Student: The target is an O-methyltransferase domain-containing protein from Mesangiospermae: MSVHSKLVMKMILQIYKGFEGLKTVVDVGGGTGATINMIVEKHPLVKGINFDLPHVIKDAPTYLGVEHIEGDMFVGVPKGDSIFLKSVLHDWNDEHCLKVLKNCYNALPANGKMIILDSIIPVYPETNVSAKHVFGLDTTMMVHTSGGGQERTEKEFKDLSLGAGFADYKVICSTFGISVIEFYKKA

The starting minibinder is: DDDDDDDDDELGFGAAELFEELIDLGAEDDEGREARREEIEERIFDLPDPQFRRFLRLAAAYLAELARQ

Tutor: All structures and outcomes here come from a prediction model, so real binding may differ.

Student: The first trial is A27R/A59F. Binder Ala27 has no lasting target contact, and Ala59 rests against target Phe176. Suppose both replacements were present. Would predicted binding be poorer?

Tutor: No, better, and this becomes the current lead. Phe59 reaches target Met11, Phe135, Thr175 and Phe176, although binder Leu63 loses Phe135. Arg27 finds no steady partner. The ring probably fills a hydrophobic gap, but neither replacement is tested alone.

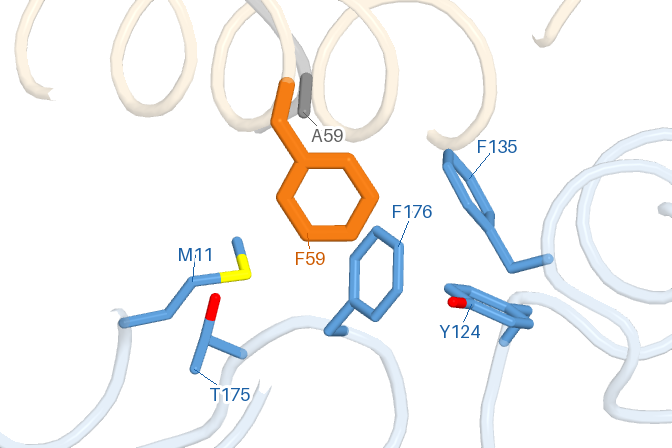
A59F amid target Met11, Phe135, Thr175 and Phe176, with the old side chain gray, the new orange and target residues blue. These views use one predicted model apiece and draw its polar contacts as dashes; a bond that most other predictions lack is treated as absent in the text.

Student: Binder Gly26 grazes target His133 and Val134, Phe45 lies against Lys6, Leu7 and Lys10, and Leu56 meets Met11 and Gln14. Is G26M/F45L/L56M neutral for predicted binding?

Tutor: No, it's detrimental. Met26 reaches target Leu137 and the other two keep their partners, but the binder shifts. Leucine may fill the space at 45 less well than a ring.

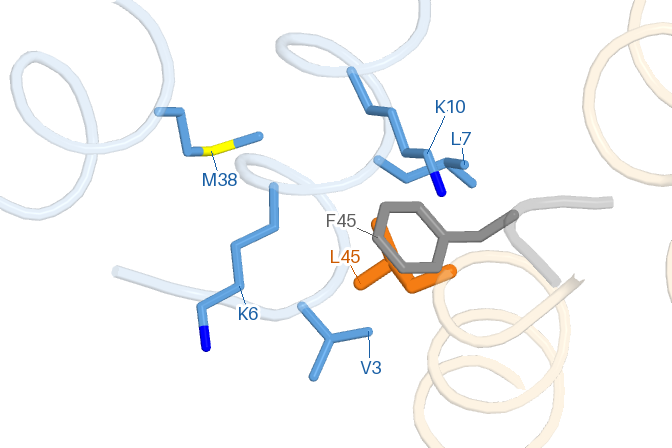
F45L beside target Lys6, Leu7, Lys10 and Met38.

Student: Binder Glu41 hydrogen-bonds to target His4 and touches Leu7, while Gly26 skims His133 and Val134. I only have budget for predicted improvements. Does G26A/E41N qualify?

Tutor: It doesn't; expected binding falls sharply, and the binder cannot be placed reliably. Shorter, uncharged asparagine may fail to reach His4, though Ala26 could also contribute.

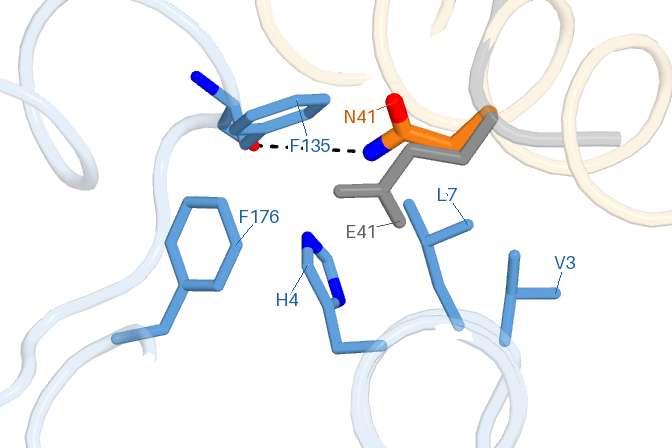
E41N near target Val3, His4 and Leu7.

Student: Binder Tyr62 leans on target Phe135, and Ala67 brushes Pro125. Tell me plainly whether Y62H/A67Y helps or harms.

Tutor: It harms predicted binding. The binder moves, with His62 only grazing target Val134, and Tyr67 grazing Pro125 and Thr127. These light contacts probably cannot replace the aromatic packing.

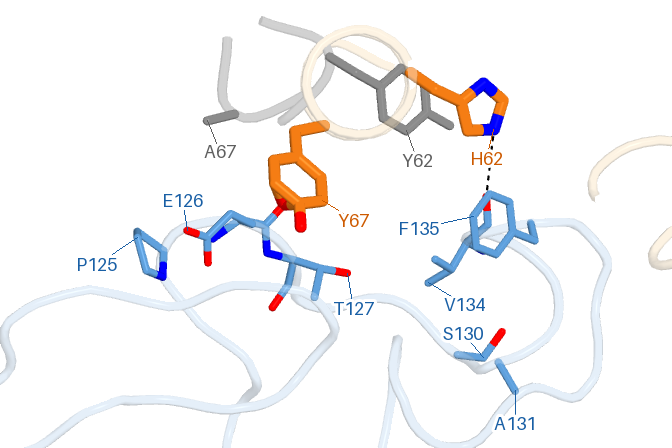
Y62H/A67Y with target Pro125, Thr127, Val134 and Phe135.

Student: Binder Phe45 covers target Lys6, Leu7 and Lys10, Arg53 just reaches Gln14, and Glu65 has no regular partner. Is F45L/R53K/E65A predicted to improve on the current lead?

Tutor: No, it's a step backward. Leu45 keeps those partners and adds target Val3, while Lys53 and Ala65 gain nothing. Both F45L variants shift the binder, suggesting that the ring helps seat it.

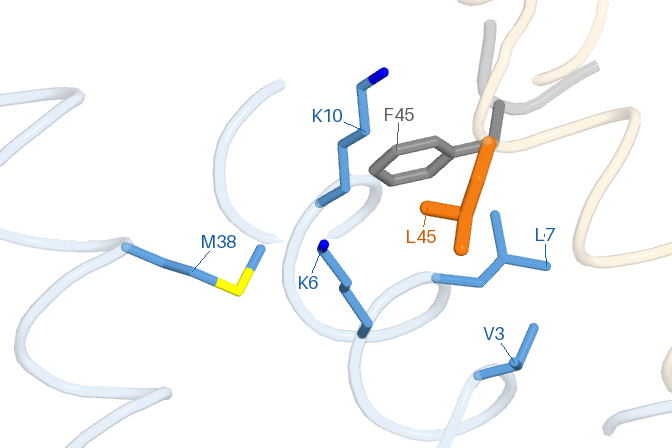
F45L among target Val3, Lys6, Leu7 and Lys10.

Student: Binder Leu22 contacts target Phe135, Arg37 contacts Gly136, and Leu63 contacts Tyr124. Judge L22I/R37K/L63Q: does predicted binding drop?

Tutor: Yes, steeply. In the altered pose, Ile22 retains Phe135, but Lys37 only skims Phe135 and Gly136, and Gln63 disengages. Loosening two contacts together may explain it.

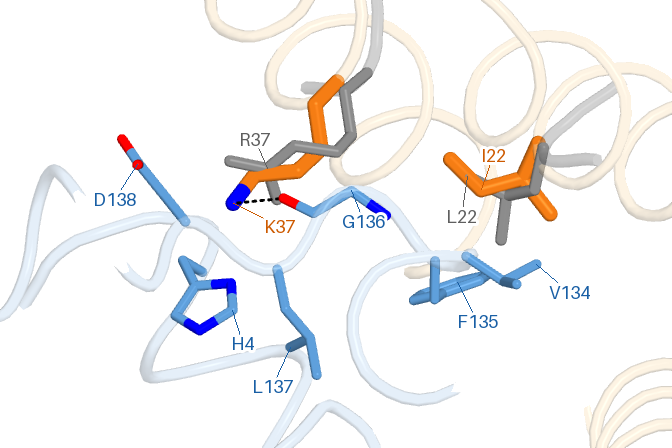
R37K and L22I near target Val134, Phe135 and Gly136.

Student: Binder Leu56 sits on target Met11 and Gln14, Leu63 on Tyr124, and Leu66 on Asn128 and Ala131. Suppose L56M/L63E/L66V were present. Would this be a poorer binder?

Tutor: No, it's predicted to be better, and becomes the current lead. Met56 keeps both partners, and Val66 only brushes Ala131. Glu63 lies against target Phe135 and hydrogen-bonds to Thr175 and the Phe176 backbone. Its carboxylate plausibly anchors that loop, though the three replacements aren't separated.

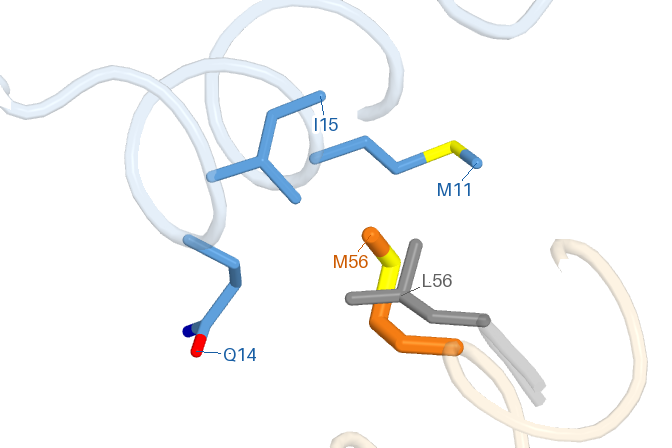
L56M beside target Met11, Gln14 and Ile15.

Student: Leu47, in a binder loop, hardly contacts target Lys10. Is L47F a neutral change?

Tutor: No, it's predicted to be highly detrimental. Phe47 gains nothing, and the binder shifts. Its Met56 picks up target Phe176, but Phe55 and Phe59 lose target Met11, and Glu63 loses its bond to the Phe176 backbone. The loop may not accommodate the bulkier ring.

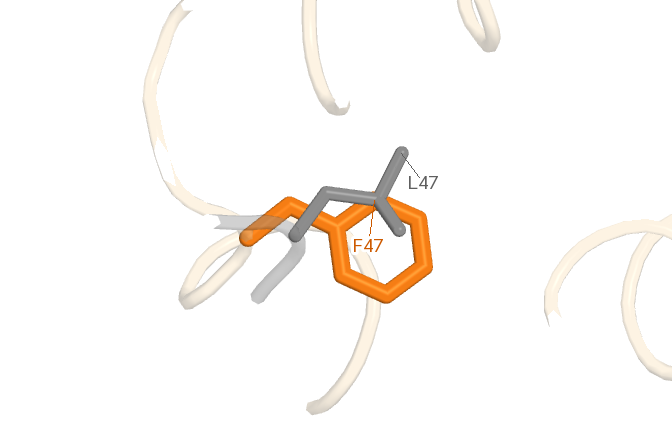
L47F, with no target residue close enough to draw.

Student: Binder Arg33 hydrogen-bonds to target His133, and Phe55 presses on Met11. Does R33E/F55H qualify for my improvements-only budget?

Tutor: It doesn't; predicted binding plunges. Both new residues disengage, Phe59 leaves Met11, and Glu63 loses its backbone partner. The repositioned binder's Asp49 and Arg53 hydrogen-bond to target Gln14, apparently too little compensation.

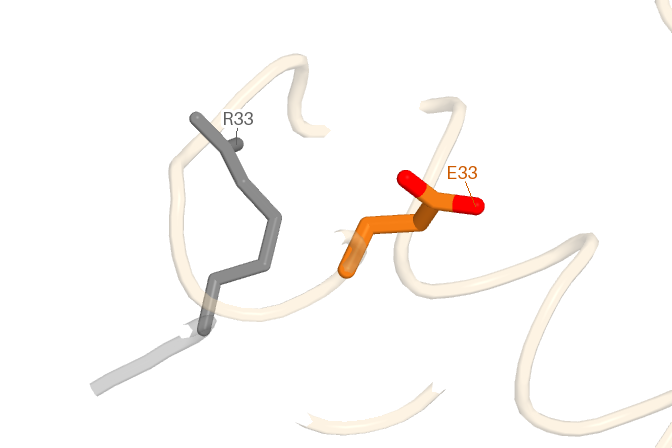
R33E, with the old binder overlaid on the new pose and no target residue near enough to draw.

Student: Binder Leu22 now touches target Val134 and Phe176, while Glu41 bonds to His4 and touches Leu7 and Phe176. Plainly, does L22V/E41A help or harm?

Tutor: It greatly harms predicted binding. Val22 keeps only Val134, and Ala41 skims target Val3, His4 and Leu7. The binder moves, again costing Phe59 its Met11 contact and Glu63 its backbone partner. Both replacements seem too short, and alanine's side chain cannot hydrogen-bond.

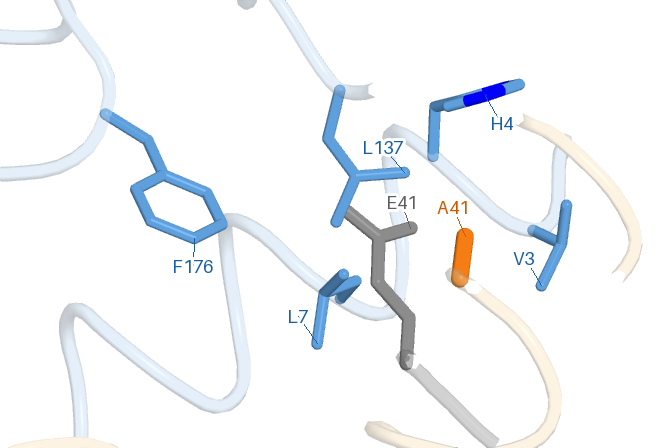
E41A near target His4, Leu7 and Phe176.

Student: Binder Phe45 contacts target Lys6, Leu7, Lys10 and Met38, and Glu63 bonds to Thr175 and Phe176. Would F45W/E63H be a predicted improvement?

Tutor: No, a large step backward, with no trustworthy placement. Tryptophan may be too bulky and histidine a poor substitute for carboxylate, but there are no contacts to confirm either.

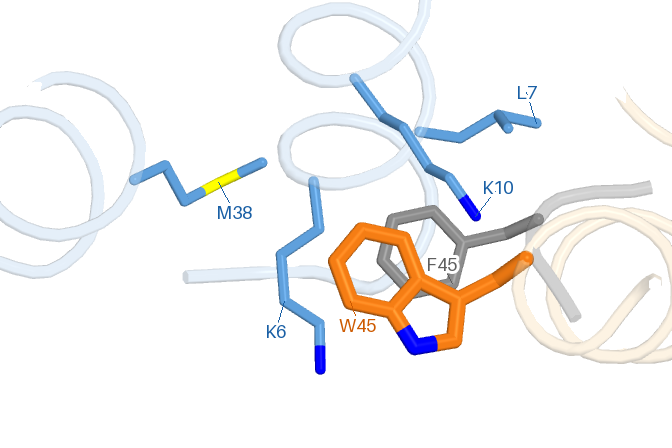
F45W with target Lys6, Leu7, Lys10 and Met38.

Student: Binder Phe55 and Met56 both cover target Met11, and Met56 also meets Gln14. Judge F55M/M56N: does modelled binding drop?

Tutor: Yes, heavily. Met55 scarcely reaches Met11. Asn56 loses Gln14 but hydrogen-bonds to target Thr175 and the Met11 backbone, while Glu63 adds a bond to the target's Gly177 backbone. Extra hydrogen bonds apparently cannot replace hydrophobic cover here.

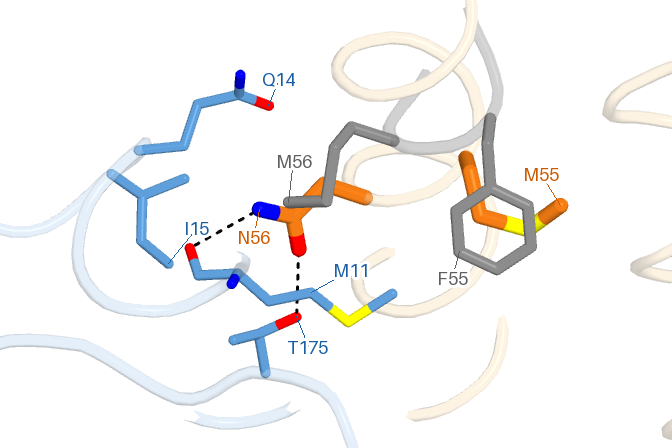
M56N and F55M around target Met11, Gln14 and Thr175.

Student: Suppose F45D/E63S were present, replacing the binder's ring beside target Leu7 and its carboxylate at Thr175 and Phe176. Would predicted binding be poorer?

Tutor: Yes, far poorer, and no dependable pose emerges. Aspartate would put charge against a greasy surface, and serine is probably too short to reach the loop.

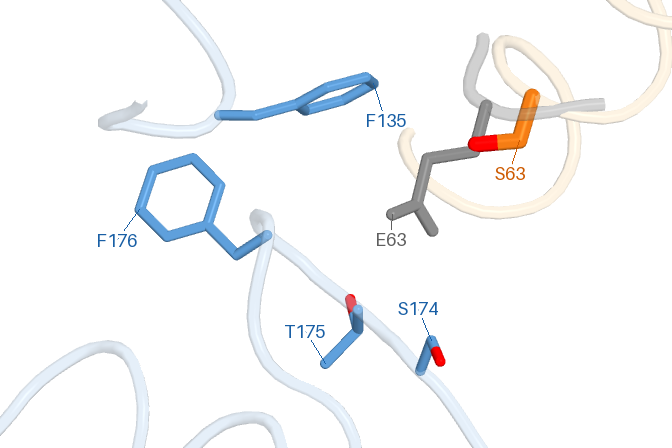
E63S overlaid on the earlier design's pose, near target Phe135, Thr175 and Phe176.

Student: Binder Arg37 grazes target His4, His133 and Gly136, Met56 meets Met11 and Gln14, and Glu63 holds Thr175 and Phe176. Is R37N/M56N/E63Y neutral?

Tutor: No, it's strongly detrimental in the prediction. Asn37 and Tyr63 have no stable partners, and Asn56 keeps only Met11. Losing the loop's hydrogen bonds probably compounds the thinner packing.

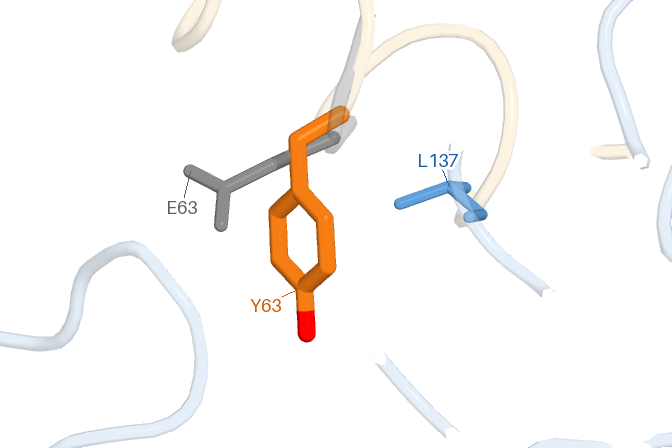
E63Y near target Leu137, with the old binder overlaid on the new pose.

Student: Binder Met56 and Glu63 have those same partners, and Gln69 brushes target Asn128. Does M56F/E63K/Q69L earn a place in my budget?

Tutor: It doesn't; expected binding falls a long way, and the placement is uncertain. Lysine reverses the charge and cannot accept hydrogen bonds as glutamate does, which is one possible cause.

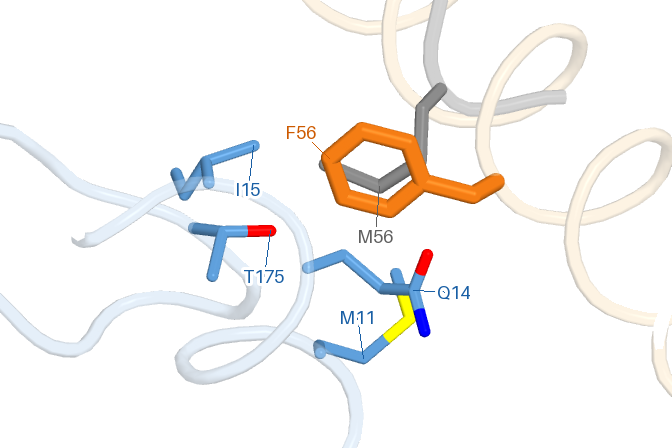
M56F beside target Met11, Gln14, Ile15 and Thr175.

Student: Binder Gly26 lightly touches target Ser130, His133 and Val134. Tell me plainly whether G26M alone helps or harms.

Tutor: It greatly helps predicted binding, and is carried into the current lead. Met26 settles against target Phe176, probably burying more of that ring, and may also steady the binder's first helix. G26M lost when combined with F45L/L56M on an earlier lead, so a combination can conceal a useful replacement.

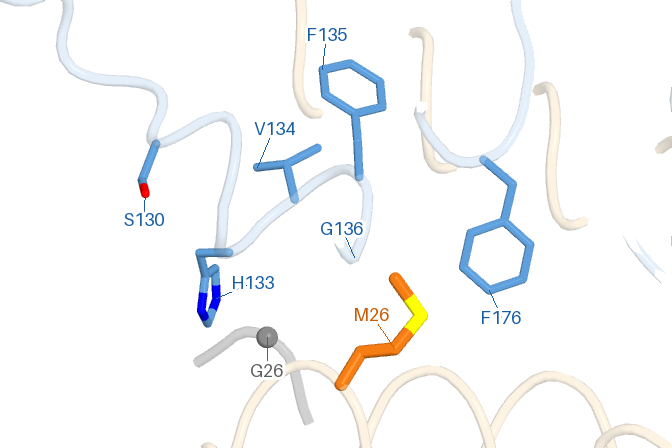
G26M with target Ser130, His133, Val134 and Phe176.

Student: Binder Phe13, Arg37 and Asp49 have no persistent target contacts now. Is F13I/R37Q/D49E predicted to improve on the current lead?

Tutor: No, it's roughly equal, so the lead stays. Ile13 remains unengaged, Gln37 grazes target Phe176, and Glu49 hydrogen-bonds to Gln14. That bond may merely replace one with water.

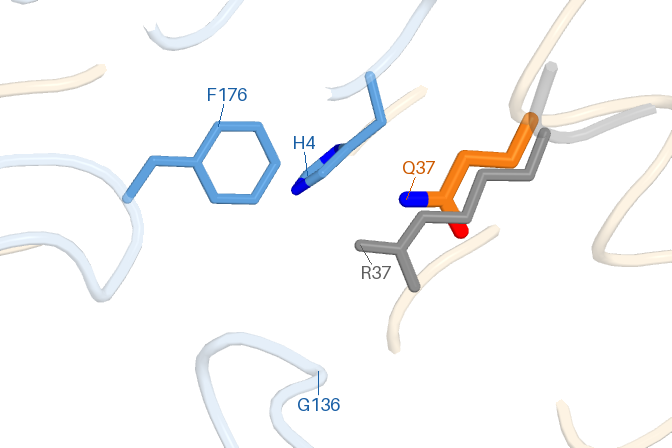
R37Q near target His4, Gly136 and Phe176.

Student: Which design is best overall?

Tutor: The one carrying G26M/A27R/L56M/A59F/L63E/L66V, with a confidently modelled interface and far better predicted binding than the start: DDDDDDDDDELGFGAAELFEELIDLMREDDEGREARREEIEERIFDLPDPQFRRFMRLFAAYEAEVARQ

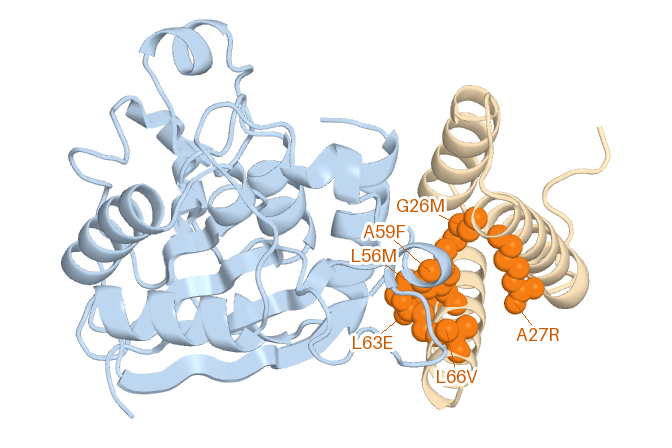
The final complex, with the target pale blue, the binder pale orange and side chains changed from the start as orange spheres.

Student: What does this target want from a binder?

Tutor: The predictions favor hydrophobic cover in neighboring areas. Binder Ile44, Phe45 and Phe52 cover target Leu7; binder Phe52, Phe55, Met56 and Phe59 surround target Met11; and binder Leu22, Met26 and Phe59 enclose target Phe176, while Arg27 rests on target His133. They also favor two binder glutamates as anchors, Glu41 for target His4 and Glu63 for Thr175 and the Phe176 backbone.

They disfavor a ring at binder position 47. With less certainty, because the replacements came in groups, they also disfavor exchanging Phe45 or either glutamate, shortening Leu22, and putting polar side chains at 55 or 56.